Interviewer: A lysine juts from a helix beside a hydrophobic patch on our target, a PIN domain-containing protein from Gammaproteobacteria.

The target sequence is MTQAQWVVDASALLAAIHNEPGGTYVQQSIDHCVISAVNWSEVLQKLDKSGVEVNKIDTSLKALGLTVTNFTEEDAHLSASLWATCKVLGLSLADRACLATAIRLRTKVITADHAWKKLEIDIQIHLIR

The starting minibinder is SEEPTEEEKEEIMAVAKELLSLIKNVDDDDLLDKIKELFAKGSKKIRWGALIAVLAILKEEAKEKKQ

The two are predicted to dock like this:
Amino acid sequence: MTQAQWVVDASALLAAIHNEPGGTYVQQSIDHCVISAVNWSEVLQKLDKSGVEVNKIDTSLKALGLTVTNFTEEDAHLSASLWATCKVLGLSLADRACLATAIRLRTKVITADHAWKKLEIDIQIHLIR
Amino acid sequence: SEEPTEEEKEEIMAVAKELLSLIKNVDDDDLLDKIKELFAKGSKKIRWGALIAVLAILKEEAKEKKQ
Repeated sequence: MTQAQWVVDASALLAAIHNEPGGTYVQQSIDHCVISAVNWSEVLQKLDKSGVEVNKIDTSLKALGLTVTNFTEEDAHLSASLWATCKVLGLSLADRACLATAIRLRTKVITADHAWKKLEIDIQIHLIR
Repeated sequence: SEEPTEEEKEEIMAVAKELLSLIKNVDDDDLLDKIKELFAKGSKKIRWGALIAVLAILKEEAKEKKQ
């Protein structure tokens, strides 16, 4: 298991999967990326909506090196503590799950959502374009 | 340029064909290891190119079955 350097949200991973602008950054670092099961559910939902059998793509992404981590009780506490800061920017519970995971794992975060640029938090945030 | 060369495009398509075959034919219990074996043969660029190509094919197949 490679040491995680990044936690990714759904937007960043979907950019890699769909080869969108900036997605190459995630593609090149995928084996150092972790995603919370909460954000993973968002990615799987999008794939399911397109009609693809998601379990096969799930396996392929894990073969590329992606690690999925559970949403823990510690993550729940961290997510709750982030509410006031995240609320004013319209960030969801899923967004807070991503941030909480990065706090717990002491990593940086990758996202495609520009709203995160305004977030005043002790996490290094990498915006892909 | 980040565009794949013609040689890279050929390799991407070859790996995509193999990946699609694994996805359609290999039992779920064995699939992860088989894909890892396939991916070990190529660069990250080739692996991602192949996965993206396979995803496009599967989406198109799903759309056609709906009709």

How do they meet?

Designer: The binder's second and third helices cover the patch, while its Asp28 pairs with that lysine, target Lys56. All structures and binding effects here are computed rather than measured.

Interviewer: The first trial puts alanine in place of Leu31 and valine in place of Ile35, second-helix residues covering target Thr59, Ser60 and Ala63. Would that hurt binding?

Designer: Yes, it's predicted to hurt. Ala31 only grazes Thr59, Val35 loses Ser60, and binder Asp28 loses its salt bridge. The smaller pair probably leaves gaps.

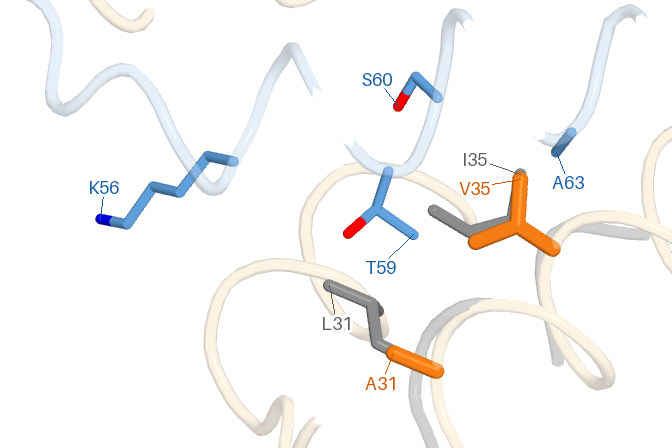
Alanine at 31 and valine at 35 near target Lys56, Thr59, Ser60 and Ala63, with old side chains gray, new ones orange and target residues blue. Throughout, dashed lines are the polar contacts of just the one model drawn; the text goes by what most predictions agree on, which may be fewer bonds.

Interviewer: On the third helix, Lys44 bonds to target Gln28 and Asp31, and Lys59 to target His18. Is leucine in place of Lys44, with isoleucine in place of Lys59, a downgrade?

Designer: No, a predicted upgrade, and both carry forward. The polar bonds go, but packing against target Gln28, Ser50 and Val52 remains. Hydrocarbon may be cheaper to bury than lysine, though neither mutation can take sole credit.

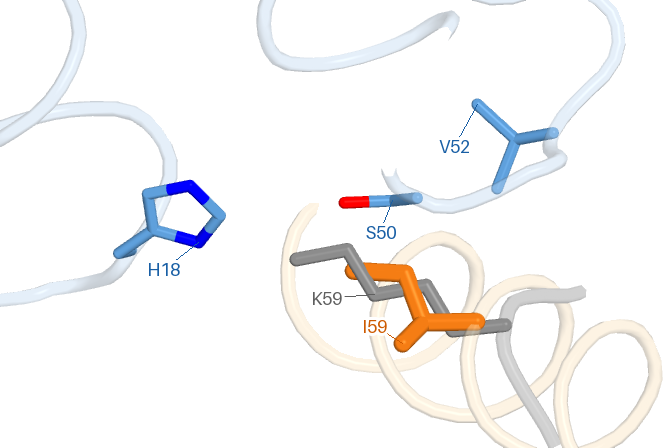
Isoleucine in place of Lys59, near target His18, Ser50 and Val52.

Interviewer: Glu2, in a loop, brushes target Thr24, and Asp28 pairs with target Lys56. Would tyrosine in place of Glu2 and glycine in place of Asp28 destabilise the complex?

Designer: Yes, it's expected to be less stable. Tyr2 rests on Thr24, but Gly28 makes no lasting contact. Losing the charge pair may outweigh the added packing.

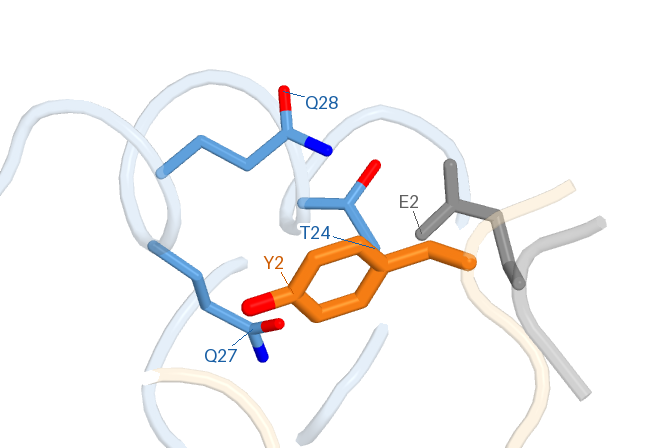
Tyrosine in place of Glu2, near target Thr24, Gln27 and Gln28.

Interviewer: Phe39 covers target Ala63 and Leu64, while Leu55 meets target Leu47, Val52 and Ile57. Would leucine in place of Phe39 and isoleucine in place of Leu55 hurt?

Designer: Yes, predicted binding suffers badly. Leu39 moves to target Ser60, Ile55 meets target Ile17 and Ile57, and the salt bridge disappears. Both stay hydrophobic, so shape probably matters.

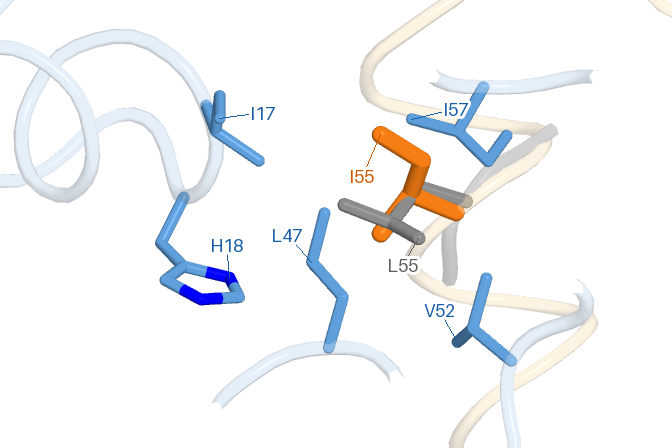
Isoleucine in place of Leu55, near target Ile17, Leu47, Val52 and Ile57.

Interviewer: Is methionine in place of Glu2, which skims target Thr24, a downgrade from the best design so far?

Designer: No, essentially a lateral move in the predictions. Met2 lies against Thr24, but that contact seems worth little.

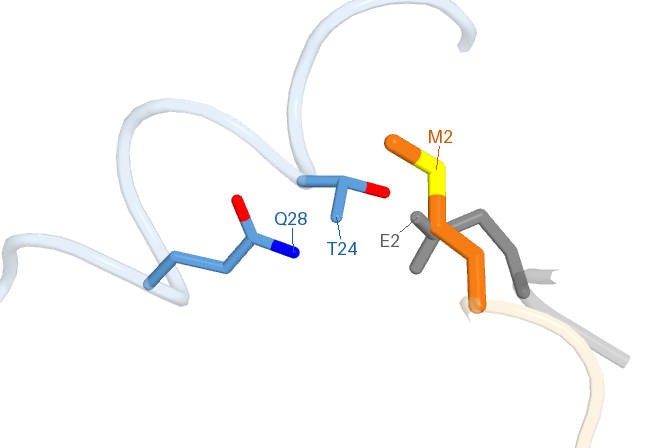
Methionine in place of Glu2, near target Thr24 and Gln28.

Interviewer: Ile35 touches target Ser60 and Ala63, and Leu44 touches target Gln28. Would leucine in place of Ile35 and methionine in place of Leu44 destabilise things?

Designer: No, modelled stability stays about the same. Leu35 adds target Thr59 and Met44 switches to target Ile30. Packing lost elsewhere may offset any gain, and neither is kept.

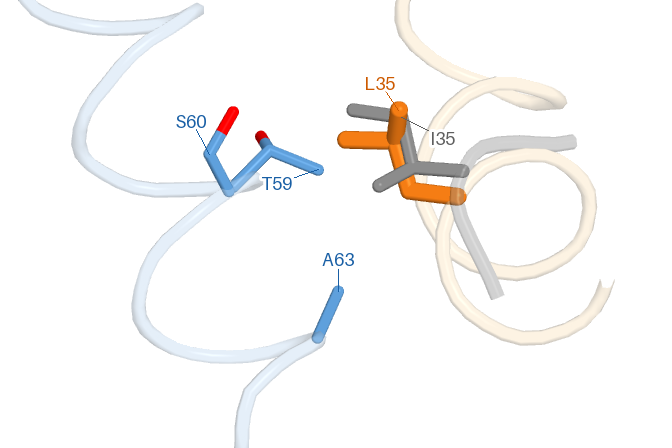
Leucine in place of Ile35, near target Thr59, Ser60 and Ala63.

Interviewer: Trp48 sits among target Ala16, Gln27, Ile30, Leu61 and Leu64, hydrogen-bonding to Gln27's backbone. Leu58 touches target Val52. Would glutamine in place of Trp48 and histidine in place of Leu58 hurt?

Designer: Yes, they're predicted to hurt greatly, and the binder shifts. Gln48 hydrogen-bonds to target Thr24, Gln27 and Gln28, and His58 to target Ser60. These bonds apparently cannot repay the lost hydrophobic burial.

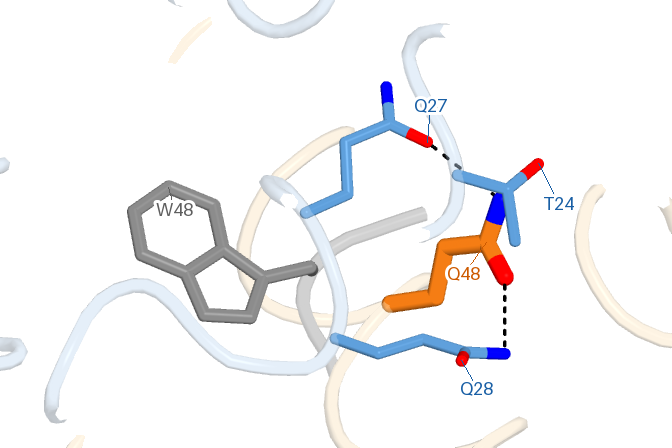
Glutamine in place of Trp48, near target Thr24, Gln27 and Gln28, with the old binder laid onto the new pose.

Interviewer: Take glutamine in place of Asp28, the partner of target Lys56, and arginine in place of Trp48, in that same hydrophobic pocket. A downgrade?

Designer: Yes, a large predicted downgrade. No reliable binding arrangement emerges, so I can't describe contacts. A charge plausibly suits the pocket poorly, but both mutations could contribute.

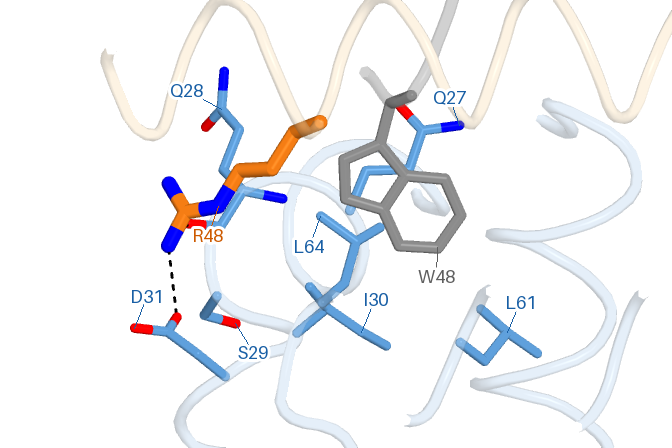
Arginine in place of Trp48, with target Gln27, Ile30, Leu61 and Leu64.

Interviewer: Would you expect serine in place of Asp28 and glutamine in place of Leu44 to destabilise the complex? The originals contact target Lys56 and Gln28, respectively.

Designer: Yes, computed stability falls. Gln44 hydrogen-bonds to the backbone of target Leu64, but Ser28 finds no steady partner. The new bond probably cannot replace the salt bridge and leucine packing.

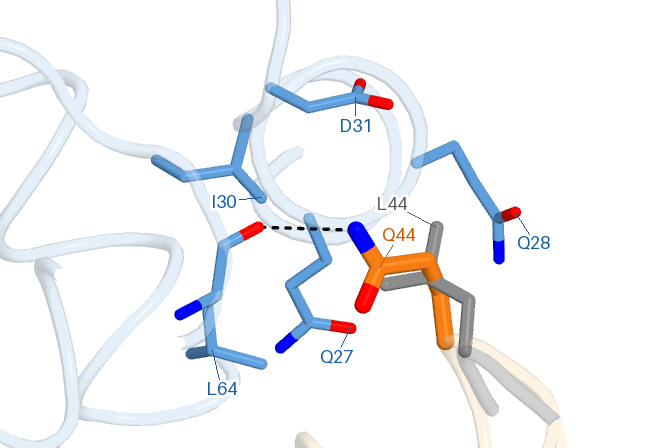
Glutamine in place of Leu44, near target Gln28, Ile30 and Leu64.

Interviewer: Leu51, on the third helix, rests against target Ser60 and Leu61. Would phenylalanine in its place hurt?

Designer: No, it's predicted to help, actually, and joins the best design so far. The ring keeps both contacts and adds target Ile17, Ile57 and Leu64, probably filling space that leucine leaves empty. Binder Trp48 also reaches Ile17, although binder Leu55 and Leu58 ease off target Val52.

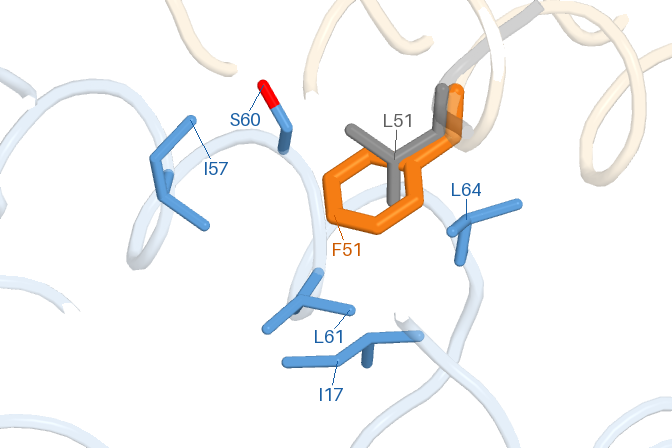
Phenylalanine in place of Leu51, near target Ile17, Ile57, Ser60, Leu61 and Leu64.

Interviewer: Should histidine in place of Ile59, which lies against target Ser50 and Val52, count as a downgrade?

Designer: Yes, a predicted downgrade. Histidine keeps both neighbours, so its own contacts don't explain it. Some packing goes elsewhere, and the spot may prefer a nonpolar side chain.

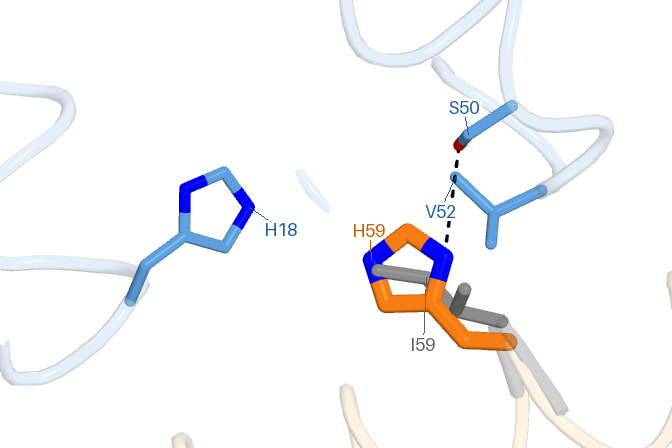
Histidine in place of Ile59, near target His18, Ser50 and Val52.

Interviewer: Leu31 leans on target Lys56 and Thr59. Would arginine in its place destabilise the complex?

Designer: Yes, severely, according to the prediction. Arg31 only brushes target Asn55 and Thr59. Lys56 loses its salt bridge to binder Asp28 and its hydrogen bond to binder Ile23's backbone, suggesting that leucine helps position it.

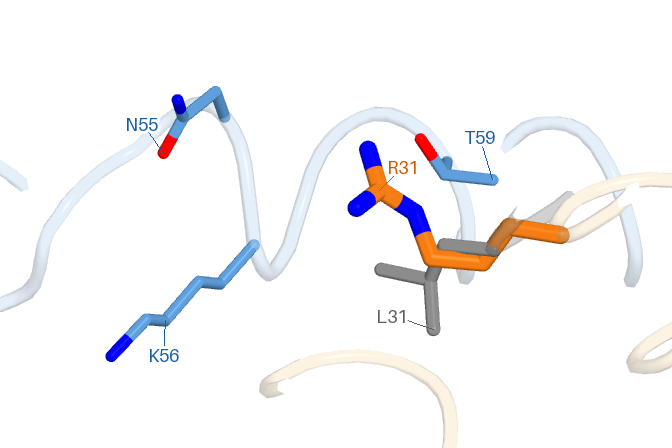
Arginine in place of Leu31, near target Asn55, Lys56 and Thr59.

Interviewer: Would the opposite charge hurt, with glutamate in place of Leu31 beside those same target residues?

Designer: Yes, it's predicted to hurt badly too. Glu31 keeps target Thr59, but the same bonds to target Lys56 vanish. Since both charges fare poorly, the likely cause is losing leucine's nonpolar support.

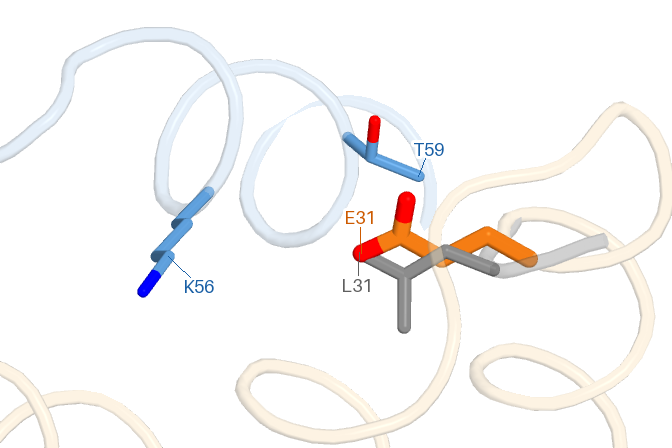
Glutamate in place of Leu31, near target Lys56 and Thr59.

Interviewer: Asp28 pairs with target Lys56, and Leu55 now touches target Ile17, Leu47 and Ile57. Is asparagine in place of Asp28, with isoleucine in place of Leu55, a downgrade?

Designer: Yes, a modelled downgrade. Asn28 touches Lys56 without a salt bridge, and Ile55 retains only Ile57. Either the missing charge or the altered branching could be responsible.

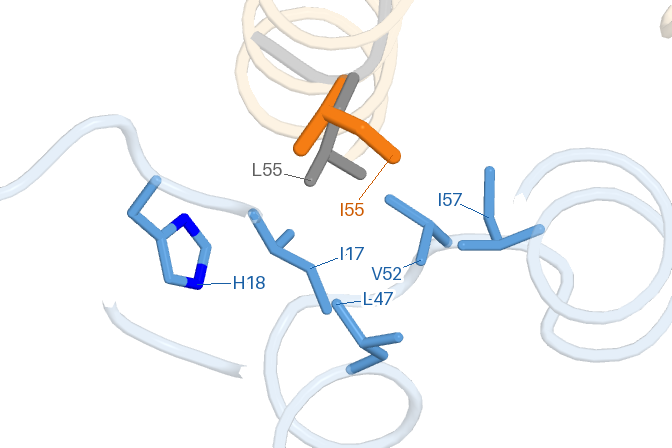
Isoleucine in place of Leu55, near target Ile17, Leu47 and Ile57.

Interviewer: Would alanine in place of Leu55 alone, against that same hydrophobic cluster, destabilise the complex?

Designer: Yes, that's the prediction. Ala55 scarcely reaches target Ile57, and other binder residues lose packing too. A methyl group seems too short here.

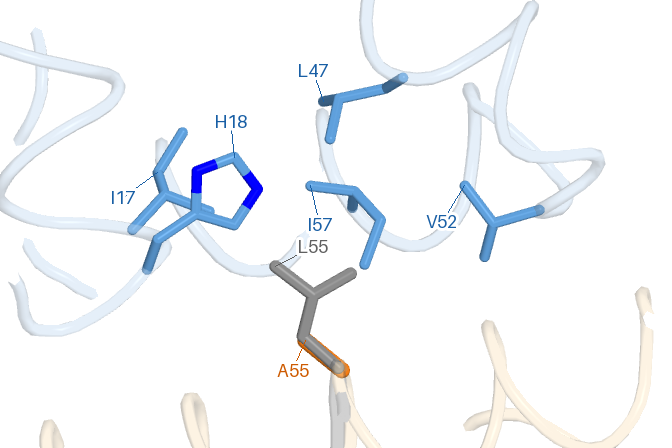
Alanine in place of Leu55, near target Ile17, Leu47 and Ile57.

Interviewer: Ile23, on the first helix, touches target Lys56 and hydrogen-bonds to it. Would valine in its place hurt?

Designer: No, no real effect is expected. Val23 preserves both interactions, probably because the bond uses the binder's backbone and valine still reaches. Isoleucine stays.

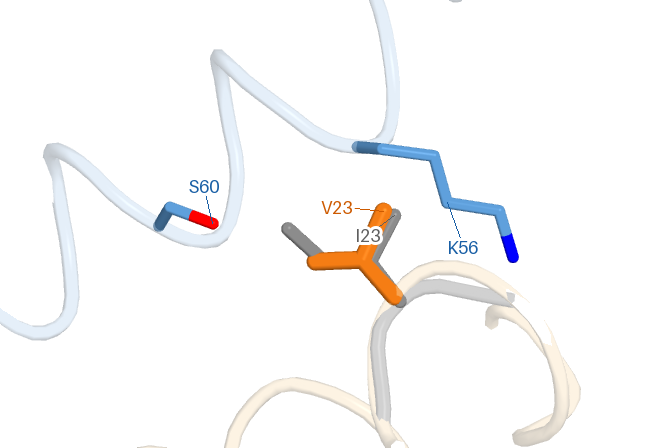
Valine in place of Ile23, near target Lys56 and Ser60.

Interviewer: Phe51 nestles among target Ile17, Ile57, Ser60, Leu61 and Leu64, while Leu58 skims target Val52 and Ile57. Is tyrosine in place of each a downgrade?

Designer: Yes, a steep predicted downgrade. Tyr51 keeps the same neighbours and Tyr58 packs more closely, so their contacts don't explain it. Burying a hydroxyl at 51 may be costly, or the ring at 58 may crowd the interface.

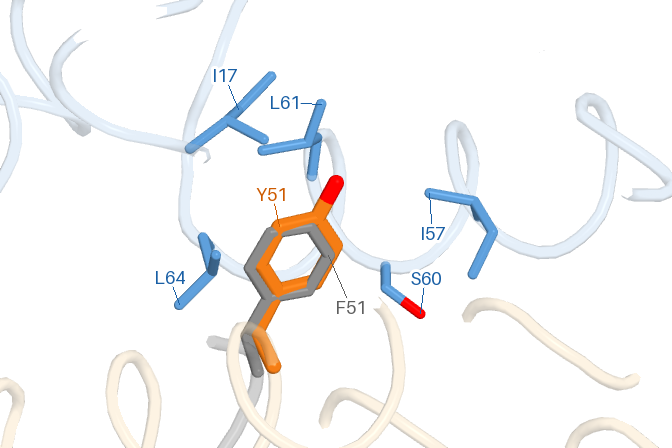
Tyrosine in place of Phe51, near target Ile17, Ile57, Ser60, Leu61 and Leu64.

Interviewer: Would isoleucine in place of Leu44, which rests on target Gln28, destabilise the complex?

Designer: No, predicted stability is about level. Ile44 only grazes target Gln27 and Ile30, suggesting that close packing matters little here. Leucine stays.

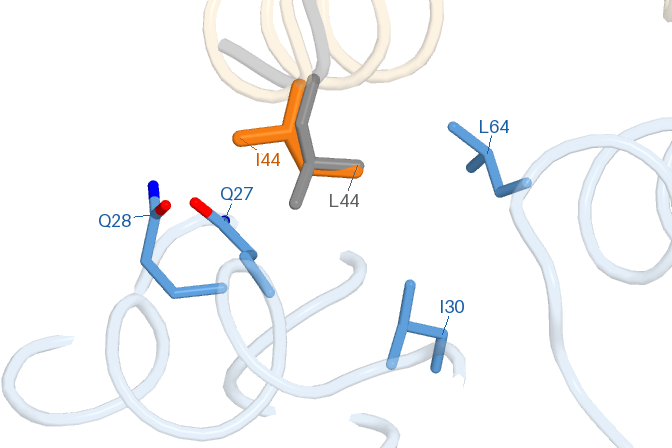
Isoleucine in place of Leu44, near target Gln27, Gln28 and Ile30.

Interviewer: Arg47 hardly reaches target Leu64. Would glutamine in its place hurt?

Designer: No, the prediction shows no real effect. Gln47 makes the same glancing contact, so the charge appears dispensable. Arginine stays.

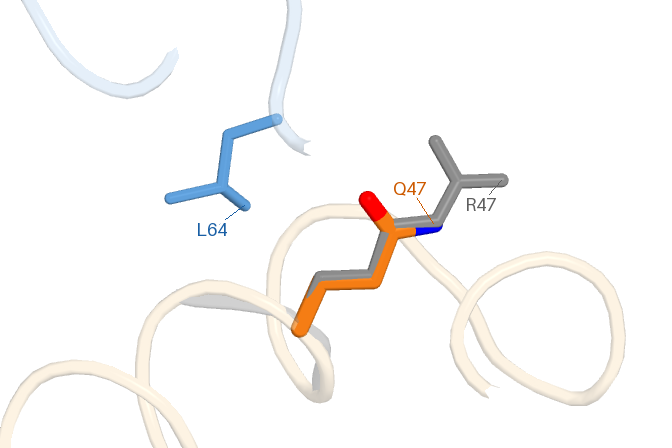
Glutamine in place of Arg47, near target Leu64.

Interviewer: Which design comes out best overall?

Designer: The one with leucine in place of Lys44, phenylalanine in place of Leu51 and isoleucine in place of Lys59. It is predicted to bind better than the start, with a confidently modelled interface.

Its sequence is SEEPTEEEKEEIMAVAKELLSLIKNVDDDDLLDKIKELFAKGSLKIRWGAFIAVLAILIEEAKEKKQ

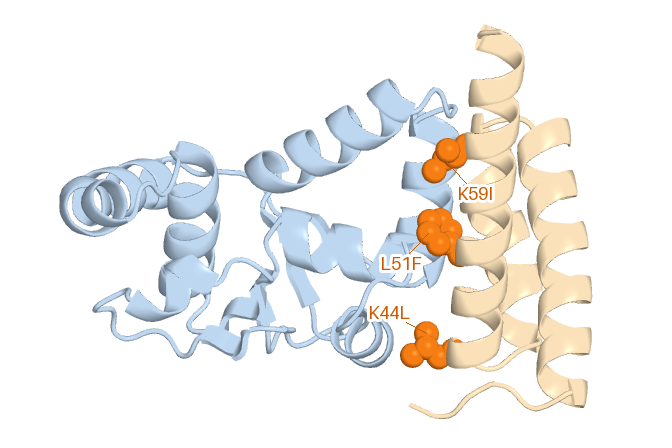
The final complex, with the target pale blue, the binder pale orange and side chains changed from the start as orange spheres.

Interviewer: What does this target want from a binder?

Designer: The predictions favor a hydrophobic face on the third helix: tryptophan at 48 and phenylalanine at 51 against target Ile17, Leu61 and Leu64, leucine at 55, and a nonpolar residue such as isoleucine at 59. On the second helix, they favor Leu31 and Asp28 holding target Lys56, with bulky hydrophobic residues at 35 and 39. The evidence for binder positions 28, 35, 39 and 48 comes only from paired mutations.

Binder positions 2, 23, 44 and 47 tolerate some change. The predictions argue against a charge at 31, a small residue at 55 and polar groups in the hydrophobic core, even where those offer new hydrogen bonds.